# Side-chain swaps in a minibinder against RaiA

The target was the ribosome-associated translation inhibitor RaiA from Saprospiraceae.

Target sequence: MVTTIQSIHFNADEKLINLIEGKLNRLTHYLQDKVLETKVILRLEQVGRIQDKVVEVIINLPGQPVVAKCTRKSFEEALLQVIASLKKQLLRYKEKIQQKHS

Starting minibinder: GPPRATIRIDLFRRLPDGETEVLQNVDARASLPEAERLRDAREIVRTARSQDGPISARAARAIFAALRNGESATIDVDQ

The two are predicted to dock like this:
């Protein structure tokens, strides 16, 4: 459940917001009872002649948050990389909370 | 999932030529507990100060009031 999307120095249109919510809600579906909040930060960075798109996602969970940040030439591409990173972290989190029986 | 109430907080600054500059847009769920909404307000203010310099005390109070009350707002950071 995405709780906050913050866009810095640009207007994120509804299509981008809906894409972010859809993909992150799917990512956290099987842990949604554990997820305290999901915060998204979007910004443009100008470095010389290059305009980069930055996506950062913070998923607050009991014990520890998981965080991923990625910079690409499009928000969609950055989001996919952030999701790949978060997926690995969420799998490790799930294994950790289940290990008390080993 | 269930329908959600979403608020939008827009921060802007007036430029010398009469145009406005967008500083932040925030889409947030108004149904979150008050403590979480106030934490979001602190982060919005911190971001504005870090990225765009000082904001007025009135603007800071307006950001907190908007999130506390669950109401959308458009806020001139220098007023």
């Amino acid at each position: 459940m995405v709780t906050t999307i913050q866009s810095i120095h640009f207007n994120a249109d509804e299509k981008l917001i809906n894409l972010i919510e859809g993909k992150l809600n799917r990512l956290t579906h099987y842990l949604q009872d554990k997820v305290l909040e999901t915060k998204v930060i979007l910004r443009l960075e100008q470095v010389g002649r290059i305009q980069d798109k930055v996506v950062e996602v913070i998923i607050n969970l009991p014990g520890q948050p998981v965080v991923a940040k990625c910079t690409r030439k499009s928000f969609e591409e950055a989001l996919l990389q952030v999701i790949a990173s978060l997926k690995k972290q969420l799998l490790r989190y799930k294994e950790k909370i289940q290990q008390k029986h080993s | 999932g269930p329908p959600r109430a979403t608020i939008r907080i827009d921060l802007f600054r007036r430029l010398p030529d009469g145009e406005t500059e967008v500083l932040q847009n925030v889409d947030a769920r108004a149904s979150l507990p008050e403590a979480e909404r106030l934490r979001d307000a602190r982060e919005i203010v911190r971001t504005a100060r870090s990225q765009d310099g000082p904001i007025s005390a009135r603007a800071a109070r307006a950001i907190f009031a908007a999130l506390r009350n669950g109401e959308s707002a458009t806020i001139d950071v220098d007023q």

All structures and binding effects described here were predicted by computation, and none was measured.

## V22Q

V22, on the binder's second strand, lay in light contact with target residues H9, F10 and N11. Swapping it for glutamine decreased predicted affinity relative to the starting design. The variant could not be placed reliably on the target, so its contacts were unknown. A longer, polar side chain may have suited the space beside the target's F10 less well than valine.

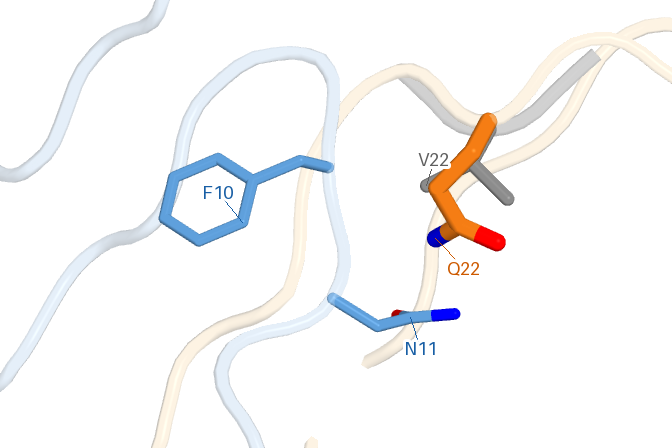
The V22Q swap, with the old side chain in gray, the new one in orange and target residues F10 and N11 in blue. Each close-up shows one of several predicted models, with close polar atoms joined by dashes; only those that persist from model to model count as bonds in the text.

## V22S

The same valine at the edge of the target's H9–N11 loop was changed to serine. Predicted affinity decreased sharply, and no dependable binding geometry emerged. Serine offers less nonpolar surface than valine and favors a strand less, either of which could have mattered.

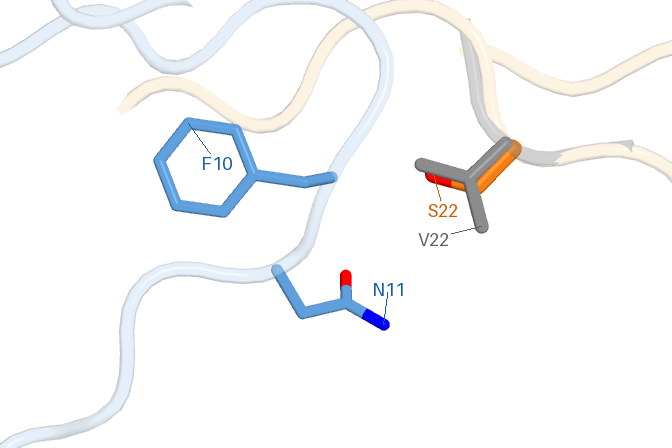
V22S laid onto the starting design's pose, beside target residues F10 and N11.

## V22M

Methionine, which is nonpolar but long and flexible, next replaced V22 beside that loop. The result was a large decrease in predicted affinity, again without a trustworthy model of the complex. Together, the three swaps suggested that hydrophobicity alone was insufficient here and that valine's compact, β-branched shape mattered.

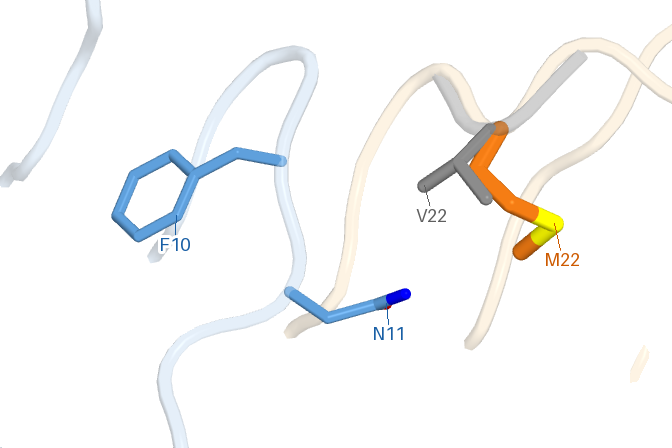
V22M superimposed on the starting pose, with the target's F10 and N11.

## N25E

The binder's N25, also on strand 2, paired its backbone with the target's S7, and both hydrogen-bonded to and rested against the target's N11. With glutamate in its place, predicted affinity decreased greatly. The bound arrangement was uncertain, but glutamate is longer, carries a charge and lacks the amide's hydrogen-bond donor, so it plausibly fitted this polar site poorly.

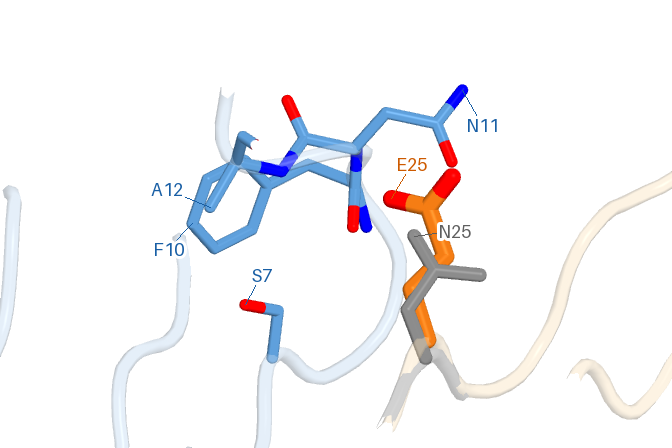
The binder's N25E swap laid onto the starting pose, near target residues S7, F10, N11 and A12.

## R4P

R4, in a loop near the binder's N terminus, had no lasting contact with the target. A swap to proline decreased predicted affinity substantially and left the binding mode unresolved. The contacts offered no explanation, although proline may have restricted the backbone leading into strand 1.

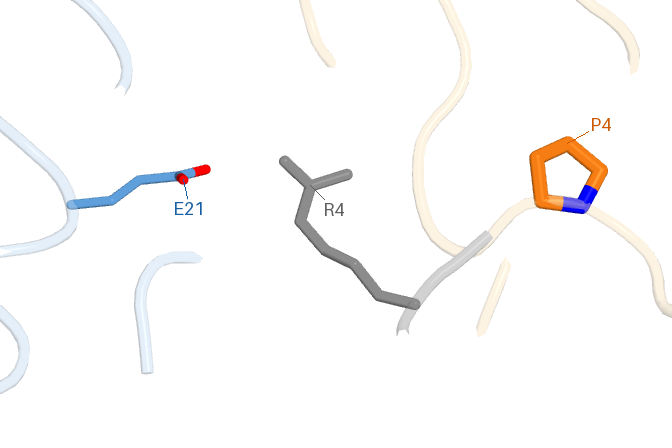
R4P overlaid on the starting pose, with target residue E21.

## N25D

This variant put aspartate in place of the binder's N25, the partner of the target's S7 and N11. Predicted affinity decreased steeply, and the starting design remained the running best. No reliable complex was obtained. Because aspartate is almost the same size as asparagine, the negative charge or the missing donor seemed a likelier problem than length for both acidic swaps.

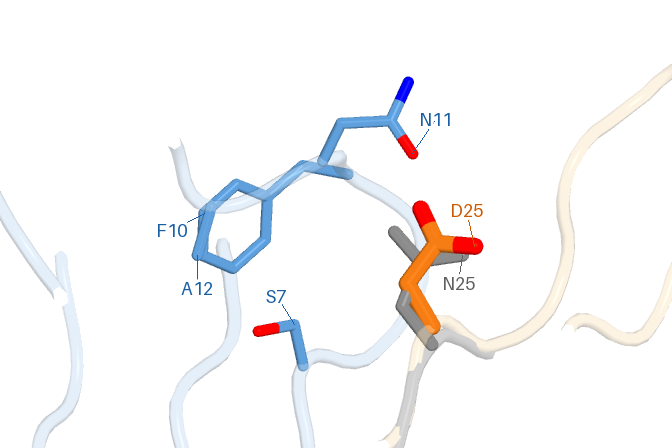
The binder's N25D swap placed on the starting pose, among target residues S7, F10, N11 and A12.

## A5R and D27F

Two binder residues changed together. A5, in the N-terminal loop, had no persistent target contact, while D27 on strand 2 made only a backbone hydrogen bond with the target's I5. Predicted affinity increased, and both swaps were carried forward in the new running best.

F27 kept the backbone bond and laid its ring against the target's I5 and I17. R5 found no regular partner, and the binder's N25 gained hydrogen bonds to the target's S7. Covering two isoleucines with an aromatic ring in place of a carboxylate was a plausible source of the gain, but neither swap was tested alone.

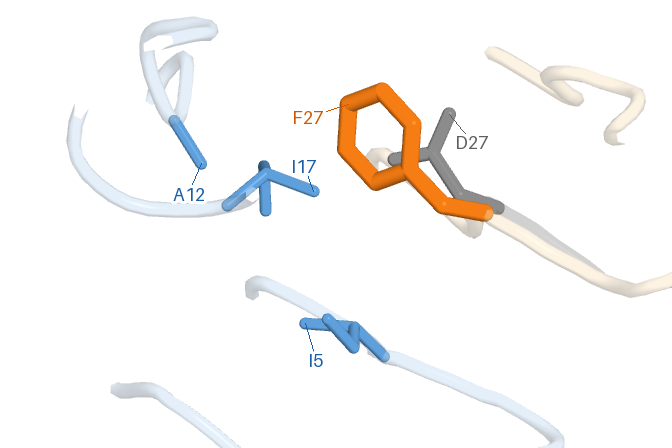
D27F with target residues I5, A12 and I17.

## Q51H

Q51, on the binder's first helix, only grazed the target's I8 and H9. Histidine at this position brought a large decrease in predicted affinity. It grazed the same two residues, so the contacts did not account for the loss.

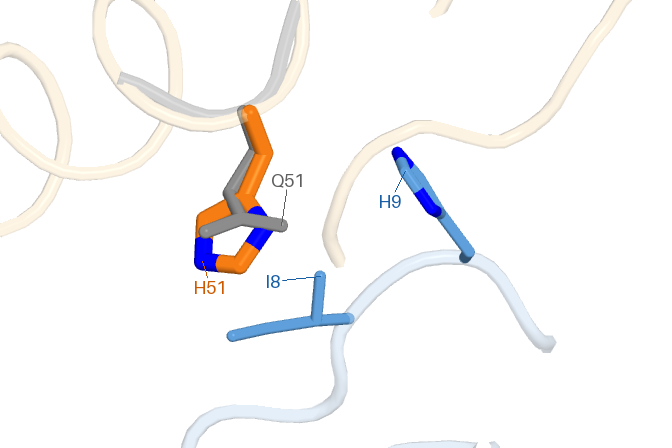
Q51H beside the target's I8 and H9.

## A28V

A28 on strand 2, which brushed the target's T3 and T4, was swapped for valine. The change increased predicted affinity, and this variant became the running best.

V28 touched the same threonines just as lightly, and the binder's N25 lost a hydrogen bond to the target's S7. With no new contact to explain the gain, one possibility was that valine's preference for an extended backbone steadied the strand that paired with the target.

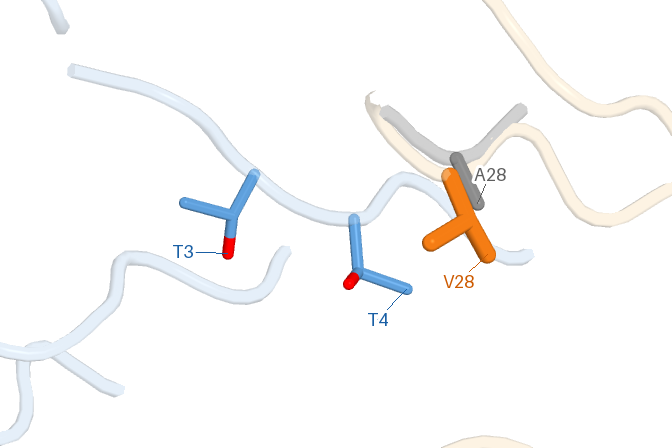
A28V next to target residues T3 and T4.

## V28T

The newly placed V28, in marginal contact with the target's T3 and T4, was changed to threonine, which has a similar shape but bears a hydroxyl. Predicted affinity decreased, so valine stayed.

T28 hydrogen-bonded to the backbone of the target's T3 and to T4, and also packed against T4. The binder's N25 regained its bond to the target's S7, but binder residues F27 and D40 lost their packing against the target's I5 and T4, respectively. The added hydrogen bonds may not have repaid the lost packing and the cost of stripping water from a hydroxyl.

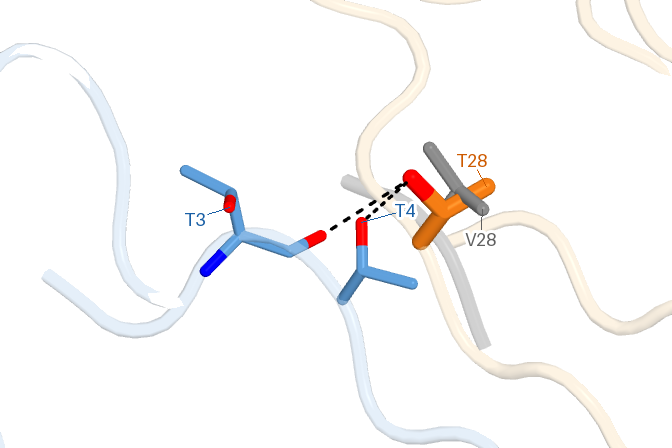
V28T with the target's T3 and T4.

## L32G

L32, in the binder loop after strand 2, rested against the target's T3. When it was replaced by glycine, predicted affinity decreased markedly.

G32 made no stable target contact. The binder's D40 also lost its hydrogen bond and packing with the target's T4, and the binder's R39 came close to the like-charged K39 of the target. Leucine probably both covered T3 and helped to position the neighboring helix, which a flexible glycine could not do.

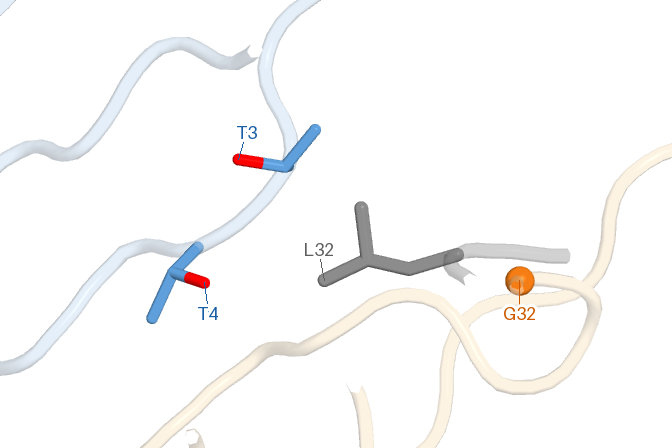
L32G near target residues T3 and T4.

## T6W

T6, on the binder's first strand, had no sustained contact with the target and was swapped for tryptophan. Predicted affinity increased greatly, and W6 joined R5, F27 and V28 in the running best.

The indole packed against the target's V2, I5 and E21. Next to it, the binder's R5 now formed a hydrogen bond with the target's N18 and both packed against and formed a salt bridge with E21. A few contacts elsewhere lapsed, including the packing of the binder's D40 against the target's T4. Tryptophan apparently reached a surface that threonine was too short to cover, extending the nonpolar contact around the target's I5 and perhaps bringing R5 into play.

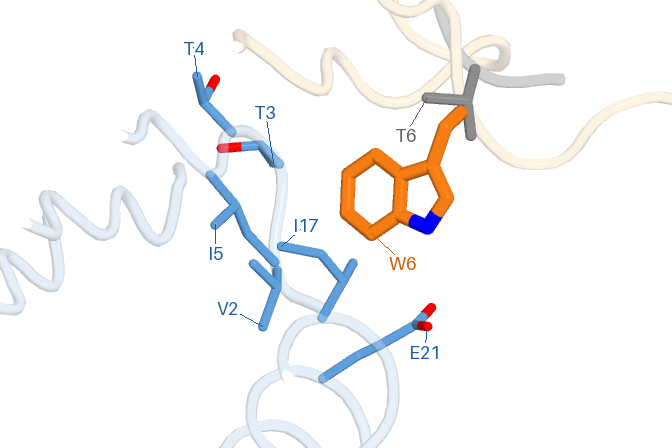
T6W among target residues V2, T3, T4, I5, I17 and E21.

## Q24T and N25T

Two neighbors on strand 2 became threonines. Q24 had hydrogen-bonded to the target's Q6, while the binder's N25, besides its backbone pairing, bonded to the target's S7 and N11 and to the backbone of A12. The double swap decreased predicted affinity.

T24 kept a bond to Q6 and added one to the backbone of S7. T25 retained the backbone pairing and the N11 bond but lost the other two. Packing also lapsed between the binder's R5 and the target's E21, and between the binder's F27 and the target's I5. A single hydroxyl may have been a poor substitute for the amide at position 25, though the two swaps could not be judged separately.

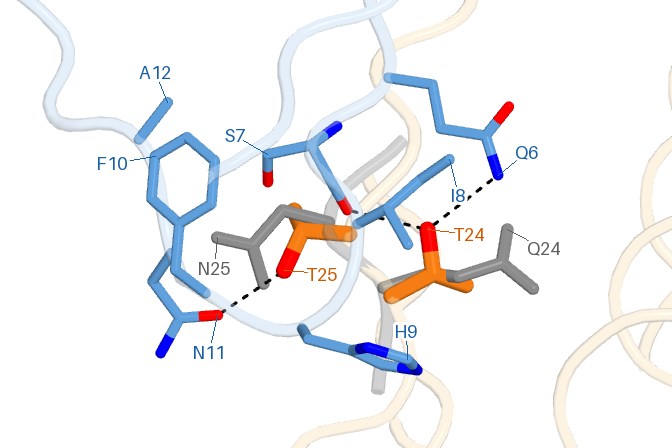
Q24T and N25T along the target segment from Q6 to A12.

## R29A

R29 on strand 2 lay against the target's M1 and T3, hydrogen-bonded to the backbones of V2 and T3, and formed a salt bridge with E21. Trimming it to alanine led to a decrease in predicted affinity.

A29 preserved the backbone pairing and packing with T3 but no longer reached M1, V2 or E21. The binder's N25 also lost bonds to the target's S7 and N11. New contacts from binder residues D40 and T47 evidently did not compensate, suggesting that arginine's reach and charge were useful here.

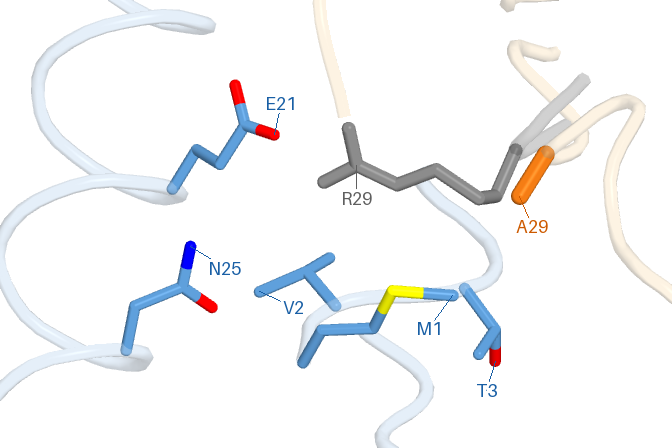
R29A with the target's M1, V2, T3, E21 and N25.

## W6I and N25E

This variant altered both W6, which covered the target's V2, I5 and E21, and the binder's N25, which bonded to the target's S7, N11 and A12. With isoleucine and glutamate in their respective places, predicted affinity decreased.

I6 had no consistent target contact, and the binder's R5 lost its hold on the target's N18 and E21. E25 kept the backbone pairing and the bonds to N11 and A12, and packed against N11, but lacked the side-chain bond to S7. Glutamate could thus be accommodated in this background. The lost contacts fitted a need for a large ring at position 6 and an amide at 25, but each swap's share was unknown.

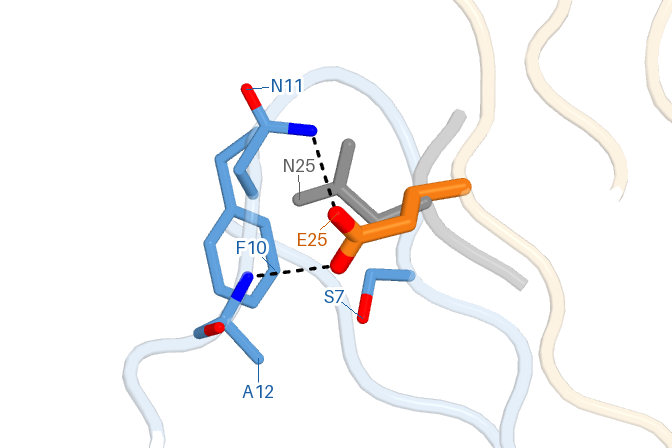
The binder's N25E swap beside target residues S7, F10, N11 and A12.

## L23I and V26G

On strand 2, L23 paired its backbone with the target's H9, and V26 leaned on the target's Q6. Changing them to isoleucine and glycine decreased predicted affinity by a wide margin.

I23 kept the backbone bond, whereas G26 lost the Q6 contact and only skimmed the target's I5. Some packing was gained elsewhere, but the binder's R5 lost its bond to the target's N18 and its packing against E21. Glycine could have both removed contact surface and loosened the strand, although a cost from L23I could not be excluded.

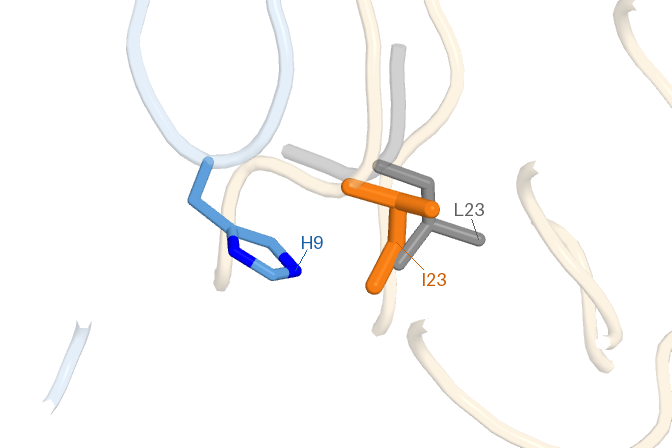
L23I next to the target's H9.

## D40Q

D40, on the binder's first helix, made a hydrogen bond to the target's T4 and a salt bridge with the target's K39. Predicted affinity was essentially unchanged by a swap to glutamine, and the running best kept aspartate.

Q40 retained the T4 bond without the salt bridge. That ion pair may have been worth little overall, perhaps because the target's acidic E37 also lay nearby.

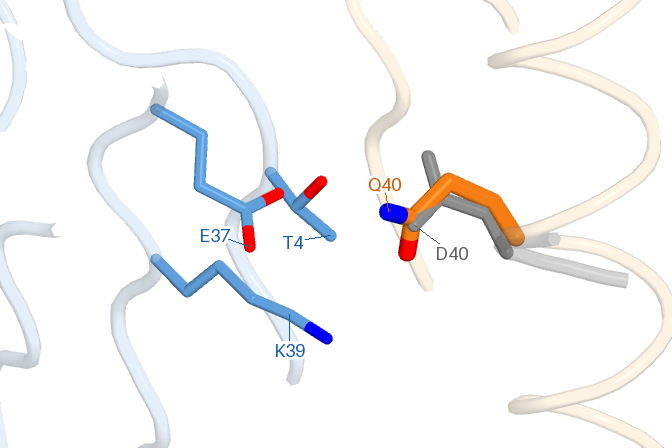
D40Q with target residues T4, E37 and K39.

## The design with A5R, T6W, D27F and A28V

The best design of the series carried these four swaps. Its predicted affinity was greatly increased over that of the start, and its interface was modelled with confidence.

Final sequence: GPPRRWIRIDLFRRLPDGETEVLQNVFVRASLPEAERLRDAREIVRTARSQDGPISARAARAIFAALRNGESATIDVDQ

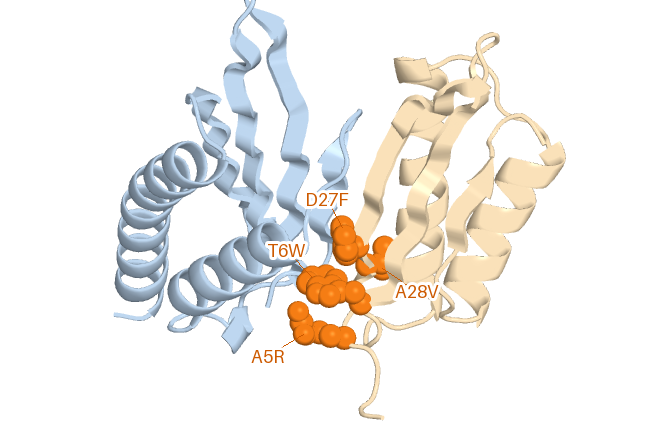
The whole final complex, with the target in pale blue, the binder in pale orange and the side chains that differ from the start as orange spheres.

## What RaiA wants from a binder

The predictions favored a binder strand paired along the target's N-terminal segment, with backbone bonds from binder positions 23, 25, 27 and 29 to the target's H9, S7, I5 and T3. Valine was the preferred residue among those tried at 22 and 28, and asparagine at 25, where its amide served several polar partners.

Beyond that pairing, they favored large side chains that reached toward the target's helix. Tryptophan at binder position 6 covered the target's V2, I5 and E21, and arginine at 29 spanned the target's N terminus and E21. Phenylalanine at 27, against the target's I5 and I17, and arginine at 5, at its N18 and E21, were supported as a pair. Leucine at 32 was worth keeping over the target's T3, while position 40 accepted either aspartate or glutamine as a partner for the target's T4.

The predictions disfavored glutamine, serine or methionine at binder position 22, acids at 25, threonine at 28, alanine at 29 and glycine at 32, as well as the combinations Q24T with N25T, W6I with N25E, and L23I with V26G. Proline at 4 and histidine at 51 were also costly, so a residue with little or no target contact was not necessarily free to change.